A phenylalanine on a strand of the target, a DUF866 domain-containing protein from Babesia, lies where two helices of a 73-residue minibinder meet its surface. All structures and effects described here are computed rather than measured, so real binding may differ.

Target sequence: MVLFGLYVRVQMENVKELRVPEGHYWTFCLKESTGDESRDFVTISDENLIDTGNTRNVVHGYISFKESNRHGTVTIKSVKDVTQSAITESDTFTCIGAFDCRGVEITKWYPRGGYQVVCESGTVISDVEFDASGAWVGFDEAAGAAVSVMDLAYELRTL

Starting binder: DEEILELAREVGESNFRDPETRETFERFVARYLELKAEGDVNLKELAKEFAPGLSAYEAKLMVFRGKFIAEQQ

Predicted starting complex, target first:
């Protein structure tokens, strides 16, 4: 079992916070811990409740590996004083997710979309999606100003 | 479009456990490609044709992954 923390740093302009909504779809590349097989573009969400049959534990991701006949699981966790549901500070790594991984390792994160931006004015913009360069630009109607979240960087850290 | 259909198979295998659901996703992508050749496609509306038999989560996931595949064109 490995507990991964996803640490993300962004540069925000005219943005109070970048929120990760409830039920967010996390997109990862997962590698079998003891093998060579990987699965790319795997979606993990706490909306997906998978009963493994042998425990009371419900998981949020389940991957069966064809060559080894092994499987891996991912469970989204909240870690007190570590995981945050929003980034509120530019240029500082914030842990926005923690993932209990068994039989697999997270090797890549794809930011994708589905985020919310709370502008400095209080305006909320939903369905925020990062482009391939790790950037998003929007417009705050209430303030009459452009808003942005850019320069996205991430680290996968063992917790 | 053979590269895109192969990506759909890979994405289907990564995201759906049930082989029948994986096949449904692949058919959804194949249909998208046919319609895209004729004009703009609303993926959410198209997904409704393939949603019968899918859970609510699977139907949402199909649209979410379909948008990713559409971006690879």
């Amino acid at each position: 079992m490995v507990l991964f923390g996803l640490y993300v740093r962004v540069q925000m302009e005219n943005v109070k916070e970048l929120r990760v909504p409830e039920g967010h779809y996390w997109t990862f590349c997962l590698k079998e811990s003891t093998g060579d097989e990987s699965r790319d573009f795997v979606t993990i969400s706490d909306e997906n409740l998978i009963d493994t049959g042998n425990t009371r534990n419900v998981v949020h991701g389940y991957i069966s590996f064809k060559e080894s006949n092994r499987h891996g699981t991912v469970t989204i966790k909240s870690v007190k004083d570590v995981t945050q549901s929003a980034i509120t500070e530019s240029d500082t790594f914030t842990c926005i997710g923690a993932f209990d991984c068994r039989g697999v390792e997270i090797t890549k994160w794809y930011p994708r979309g589905g985020y919310q931006v709370v502008c400095e004015s209080g305006t909320v913009i939903s369905d925020v999606e990062f482009d391939a360069s790790g950037a998003w630009v929007g417009f705050d109607e209430a303030a009459g100003a452009a808003v942005s979240v850019m320069d996205l960087a991430y680290e996968l850290r063992t917790l | 479009d053979e590269e895109i259909l192969e990506l759909a198979r890979e994405v289907g295998e990564s995201n759906f456990r049930d082989p029948e659901t994986r096949e449904t996703f692949e058919r959804f992508v194949a249909r998208y490609l046919e319609l895209k050749a004729e004009g703009d496609v609303n993926l959410k509306e198209l997904a409704k044709e393939f949603a019968p038999g899918l859970s609510a989560y699977e139907a949402k996931l199909m649209v979410f992954r379909g948008k990713f595949i559409a971006e690879q064109q």

That phenylalanine is target F41, and binder L7, V11 and F68 rest against it. Binder helix 1 follows the target strand from D40 to T43, while helix 4 reaches target Y25, E47 and R112. Every mutation is in the binder, and each design is compared with the reference, the best design so far, which at first is the starting binder.

The first design is S14W/F64M. In helix 1, S14 hydrogen-bonds to the backbone of target D40 and touches V42; in helix 4, F64 lies against target Y25. If these mutations are made, the binder is predicted to bind far worse. No reliable bound arrangement emerges. Tryptophan may be too large beside the strand, but its effect cannot be separated from losing the ring at 64.

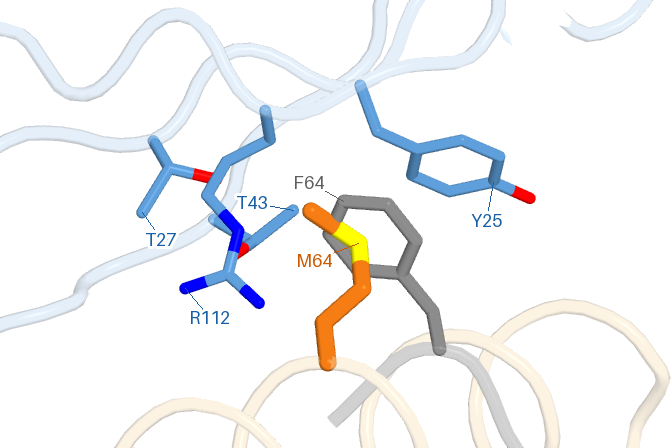
F64M beside target Y25, T27, T43 and R112, with the old side chain in gray, the new one in orange and target residues in blue. Here and below, any dashes link polar atoms that lie close in one sampled model; the text follows the consensus of the predictions, so the two can differ.

E71A removes a helix 4 glutamate that forms a salt bridge with target R112 and sits near the like-charged target E129. For this variant, predicted affinity declines. Alanine only grazes R112, so the lost salt bridge is the likely cost, even though binder R65 also ceases to sit near that positive charge.

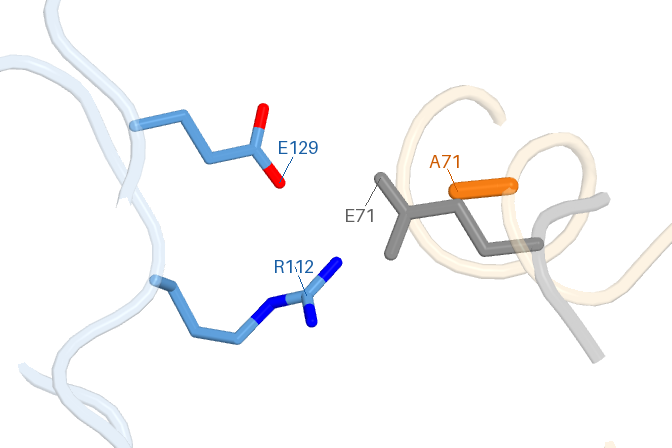
E71A with target R112 and E129.

S14W/N15Y changes neighbors in helix 1. S14 bonds to the target D40 backbone, and N15 to the backbone of target F41 and T43 as well as the T43 side chain. Should both mutations be made, recognition is expected to deteriorate sharply. The binder cannot be placed with confidence, plausibly because bulky rings cannot reproduce the close hydrogen bonds of short polar side chains.

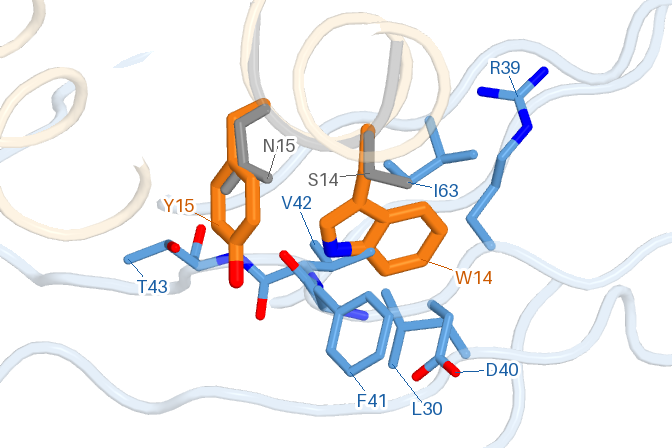
S14W/N15Y laid onto the reference pose, beside target R39 through T43.

R65K alters a helix 4 arginine that hydrogen-bonds to target T27 and lies near target R112. With this mutation, the binder is predicted to bind better, and the design becomes the reference. Lysine stays near R112 but bonds to target T43 and the F41 backbone, and binder F64 gains packing and a backbone hydrogen bond with R112. These gains apparently outweigh the loss of binder N15's bond to the T43 side chain and binder E71's salt bridge. The slimmer lysine tip may fit the strand more readily.

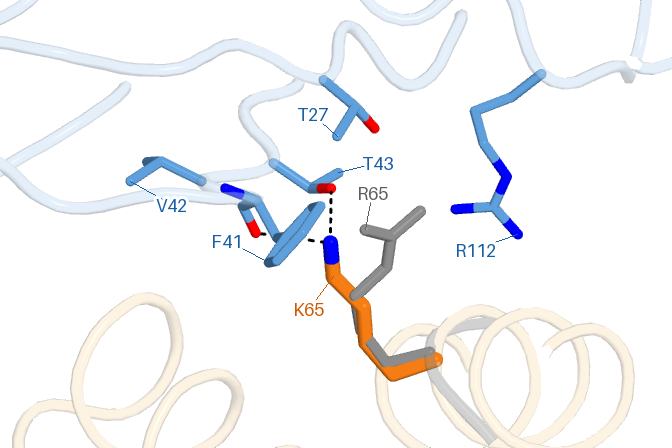
R65K among target T27, F41, T43 and R112.

S14E, made with K65 now in place, puts an acid where serine meets target V42 and the D40 backbone. For this variant, computed affinity declines steeply. No dependable pose is found. Glutamate is longer and cannot donate serine's hydrogen bond, and its charge may be unwelcome beside D40.

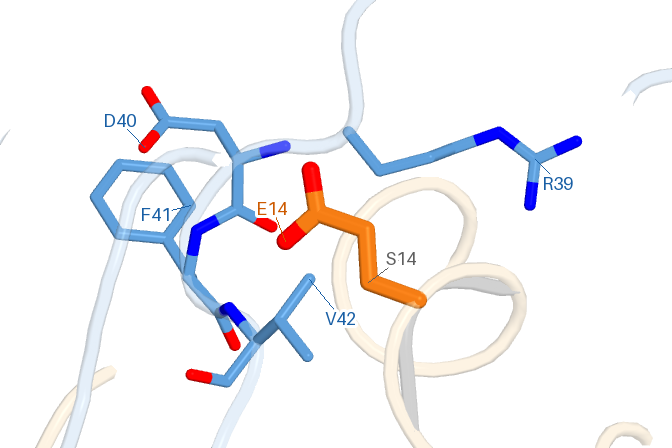
S14E laid onto the reference pose, with target R39, D40, F41 and V42.

E10V/R17W replaces a helix 1 glutamate that touches target F41 near the acidic D40, along with a loop arginine resting on target Y62. Should this pair be introduced, modelled recognition deteriorates greatly. The complex is too uncertain for contacts to be read, and they cannot show which mutation is responsible.

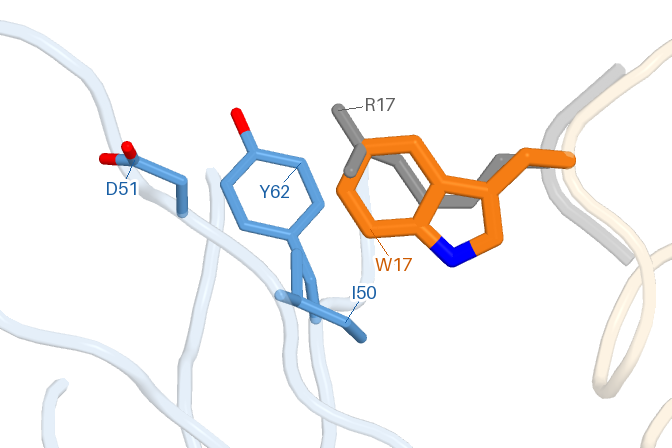
R17W near target I50, D51 and Y62.

R17V changes only the loop arginine that lies against target Y62. If it is made, the binder is expected to bind far worse. Valine keeps no lasting contact with the target, which suggests that a short, branched side chain cannot span the distance to the tyrosine ring.

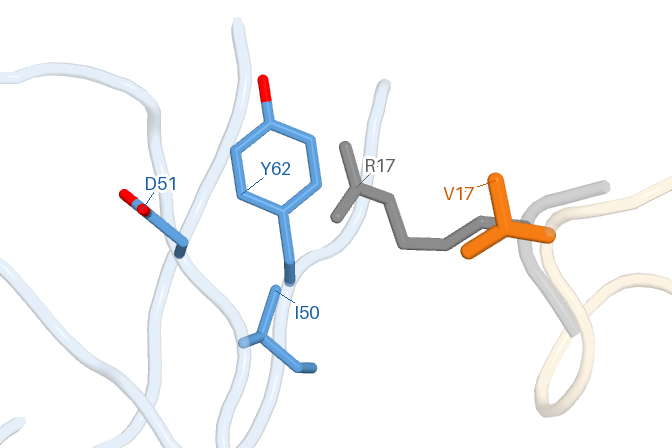
R17V with target I50, D51 and Y62.

Y57R exchanges a helix 4 tyrosine nestled among target Y25, S45, E47 and N48. Predicted affinity for this variant falls a long way. Although arginine could in principle pair with E47, no convincing complex forms. The broad aromatic ring probably supplies packing that a flexible, charged chain cannot.

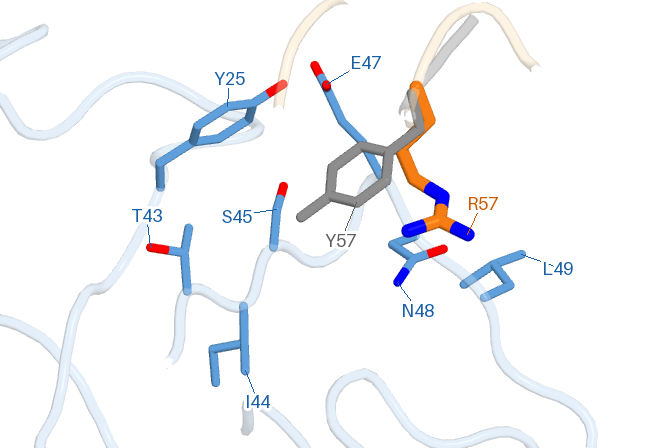
Y57R laid onto the reference pose, among target Y25, S45, E47 and N48.

L61A/K65N shortens two helix 4 residues: L61 contacts target Y25 and T43, and K65 bonds to target T43 and the F41 backbone. Should both be changed, recognition is predicted to continue about unaltered, and the reference stays. Alanine just brushes Y25, asparagine keeps the bond to T43, and binder K67 gains a salt bridge with target E129. That bridge and the removal of a positive charge near target R112 may offset the lost contacts.

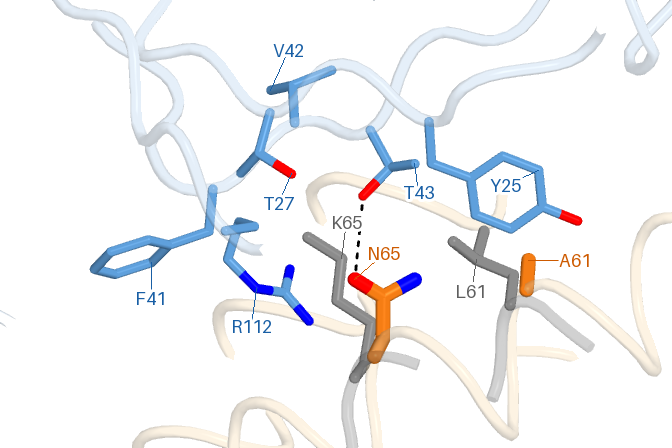
L61A/K65N with target Y25, F41, T43 and R112.

E10R reverses the charge of the helix 1 glutamate that touches target F41 and lies close to D40. If this mutation is made, the binder is expected to bind about equally well, so it is not kept. Arginine hardly engages either residue and forms no salt bridge. Any relief from repulsion may be balanced by lost packing.

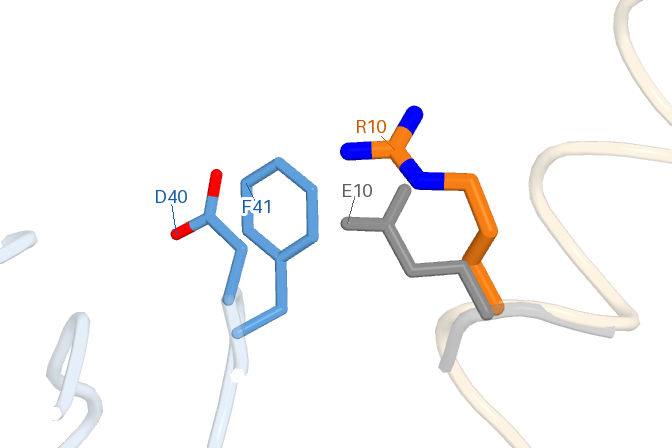
E10R beside target D40 and F41.

S14I/L61F enlarges both the serine at target D40 and V42 and the leucine over target Y25 and T43. For this variant, modelled affinity declines sharply. The binder has no well-defined position on the target. Isoleucine's side chain cannot hydrogen-bond to the strand, though crowding by the new phenylalanine could also contribute.

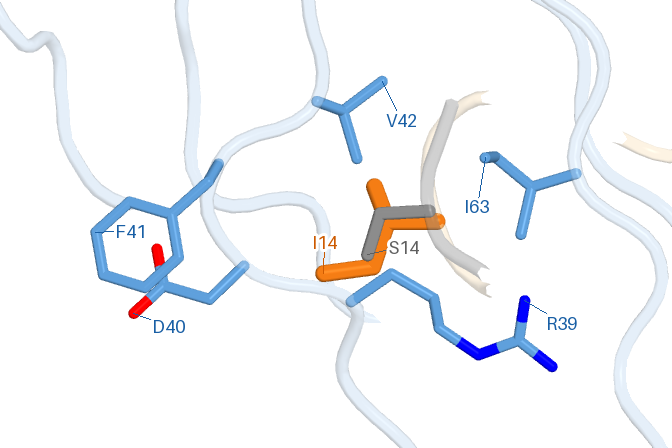
S14I laid onto the reference pose, near target R39 through V42 and I63.

S14D/Y57M changes the serine bonded to the target D40 backbone and the tyrosine that covers target Y25, S45, E47 and N48. Should these mutations be made, predicted recognition deteriorates severely. No trustworthy pose results. An acid next to D40 and the loss of aromatic packing are both plausible causes, and this design does not distinguish them.

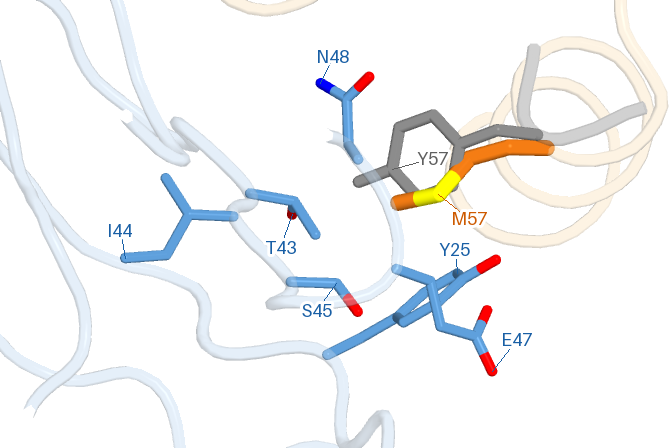
Y57M laid onto the reference pose, with target Y25, S45, E47 and N48.

S14L on its own places a hydrophobic side chain where serine contacts target D40 and V42. If it is made, the binder is predicted to bind far worse. Its placement on the target is again unresolved. Leucine might seem a good partner for V42, but the site appears to need a compact polar group that can bond to the backbone.

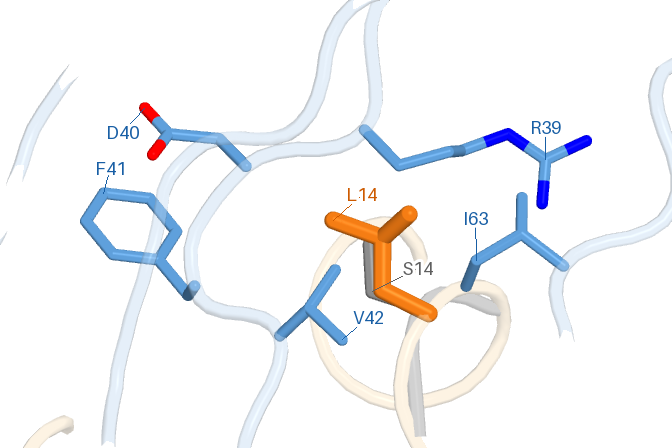
S14L laid onto the reference pose, beside target R39 through V42 and I63.

S14E/K65Q alters two links to the target strand, from serine to the D40 backbone and from lysine to T43 and the F41 backbone. For this variant, computed affinity drops heavily. Glutamate lies against target R39 and forms a salt bridge with it, while glutamine bonds to target T43 and R112. However, the old residues' bonds to the backbone are gone, and binder R17 leaves target Y62. The new side-chain pairings seem a poor exchange for those contacts.

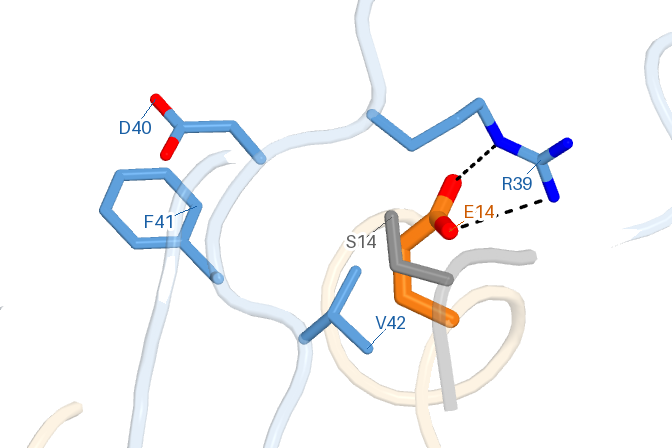
S14E with target R39, D40, F41 and V42.

R17P/F64R replaces the loop arginine on target Y62 and the helix 4 phenylalanine, which in the reference contacts target Y25, T43 and R112. Should both be replaced, recognition is expected to deteriorate. Proline makes no stable target contact, and the new arginine retains only Y25. Either loss of packing could account for the decline.

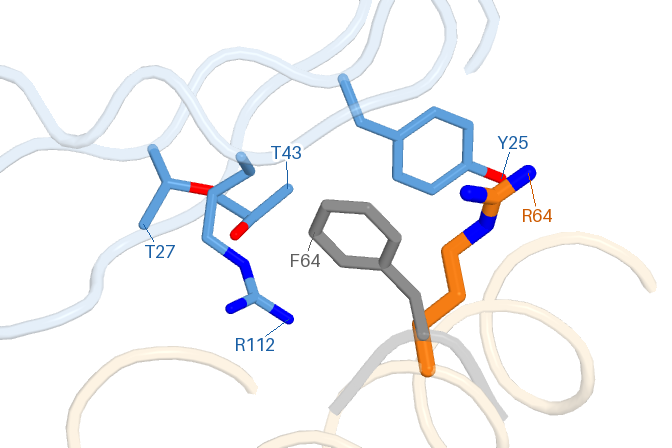
F64R among target Y25, T27, T43 and R112.

S14N/E71A changes the serine at target D40 and V42, together with the helix 4 glutamate that now sits near target E129 without a salt bridge. If these mutations are made, the binder is predicted to bind better, and this design becomes the reference. Asparagine keeps the bond to the D40 backbone and adds packing and hydrogen bonding with target R39, while alanine has no persistent contact. A neutral amide can still donate a hydrogen bond, and E71 is probably cheaper to remove once its bridge to target R112 is gone. Neither mutation is tested alone in this background, so the gain belongs to the pair.

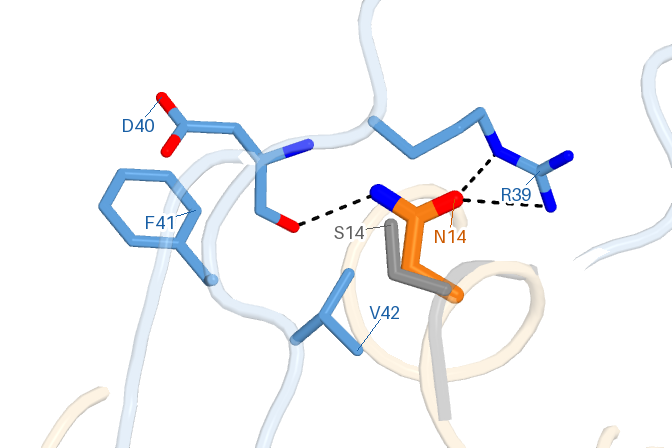
S14N beside target R39, D40, F41 and V42.

The best design overall is S14N/R65K/E71A. It is predicted to bind far better than the starting binder, with a confidently modelled interface.

Final binder: DEEILELAREVGENNFRDPETRETFERFVARYLELKAEGDVNLKELAKEFAPGLSAYEAKLMVFKGKFIAAQQ

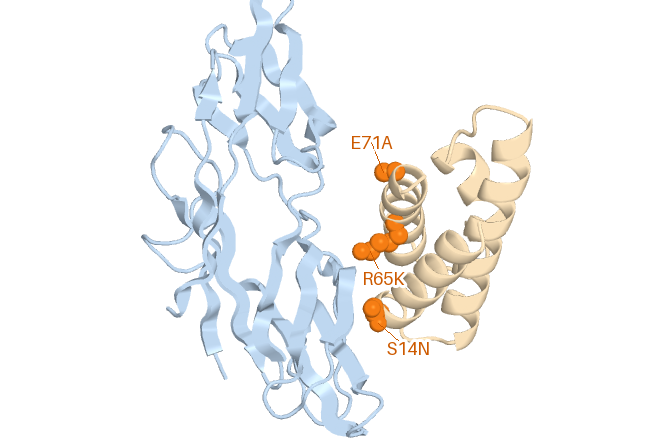
The whole final complex, with the target in pale blue, the binder in pale orange and side chains that differ from the start as orange spheres.

Against this target, the predictions favor a binder that hydrogen-bonds to the backbone of the D40 to T43 strand and surrounds those bonds with packing. Binder position 14 does best with a compact, neutral hydrogen-bond donor, serine or asparagine; every design with an acidic or large hydrophobic residue there fares far worse in prediction. Binder N15 continues the backbone bonding, and at 65 lysine is favored over arginine.

Around that polar center, the favored design keeps binder L7, V11 and F68 on target F41, although those positions are untested. It also keeps aromatic rings at binder 57 and 64 against target Y25, and a long arginine at 17 reaching target Y62. Single mutations support the choices at 57 and 17, whereas the evidence at 15 and 64 comes only from pairs. There is more latitude at binder 10, which accepts arginine, and at 61, which accepts alanine alongside K65N, while an acid at 71 seems useful only as long as it pairs with target R112. The predictions discourage shortening the residue at 17, giving up the aromatic packing, or trading hydrogen bonds to the target backbone for a surface salt bridge.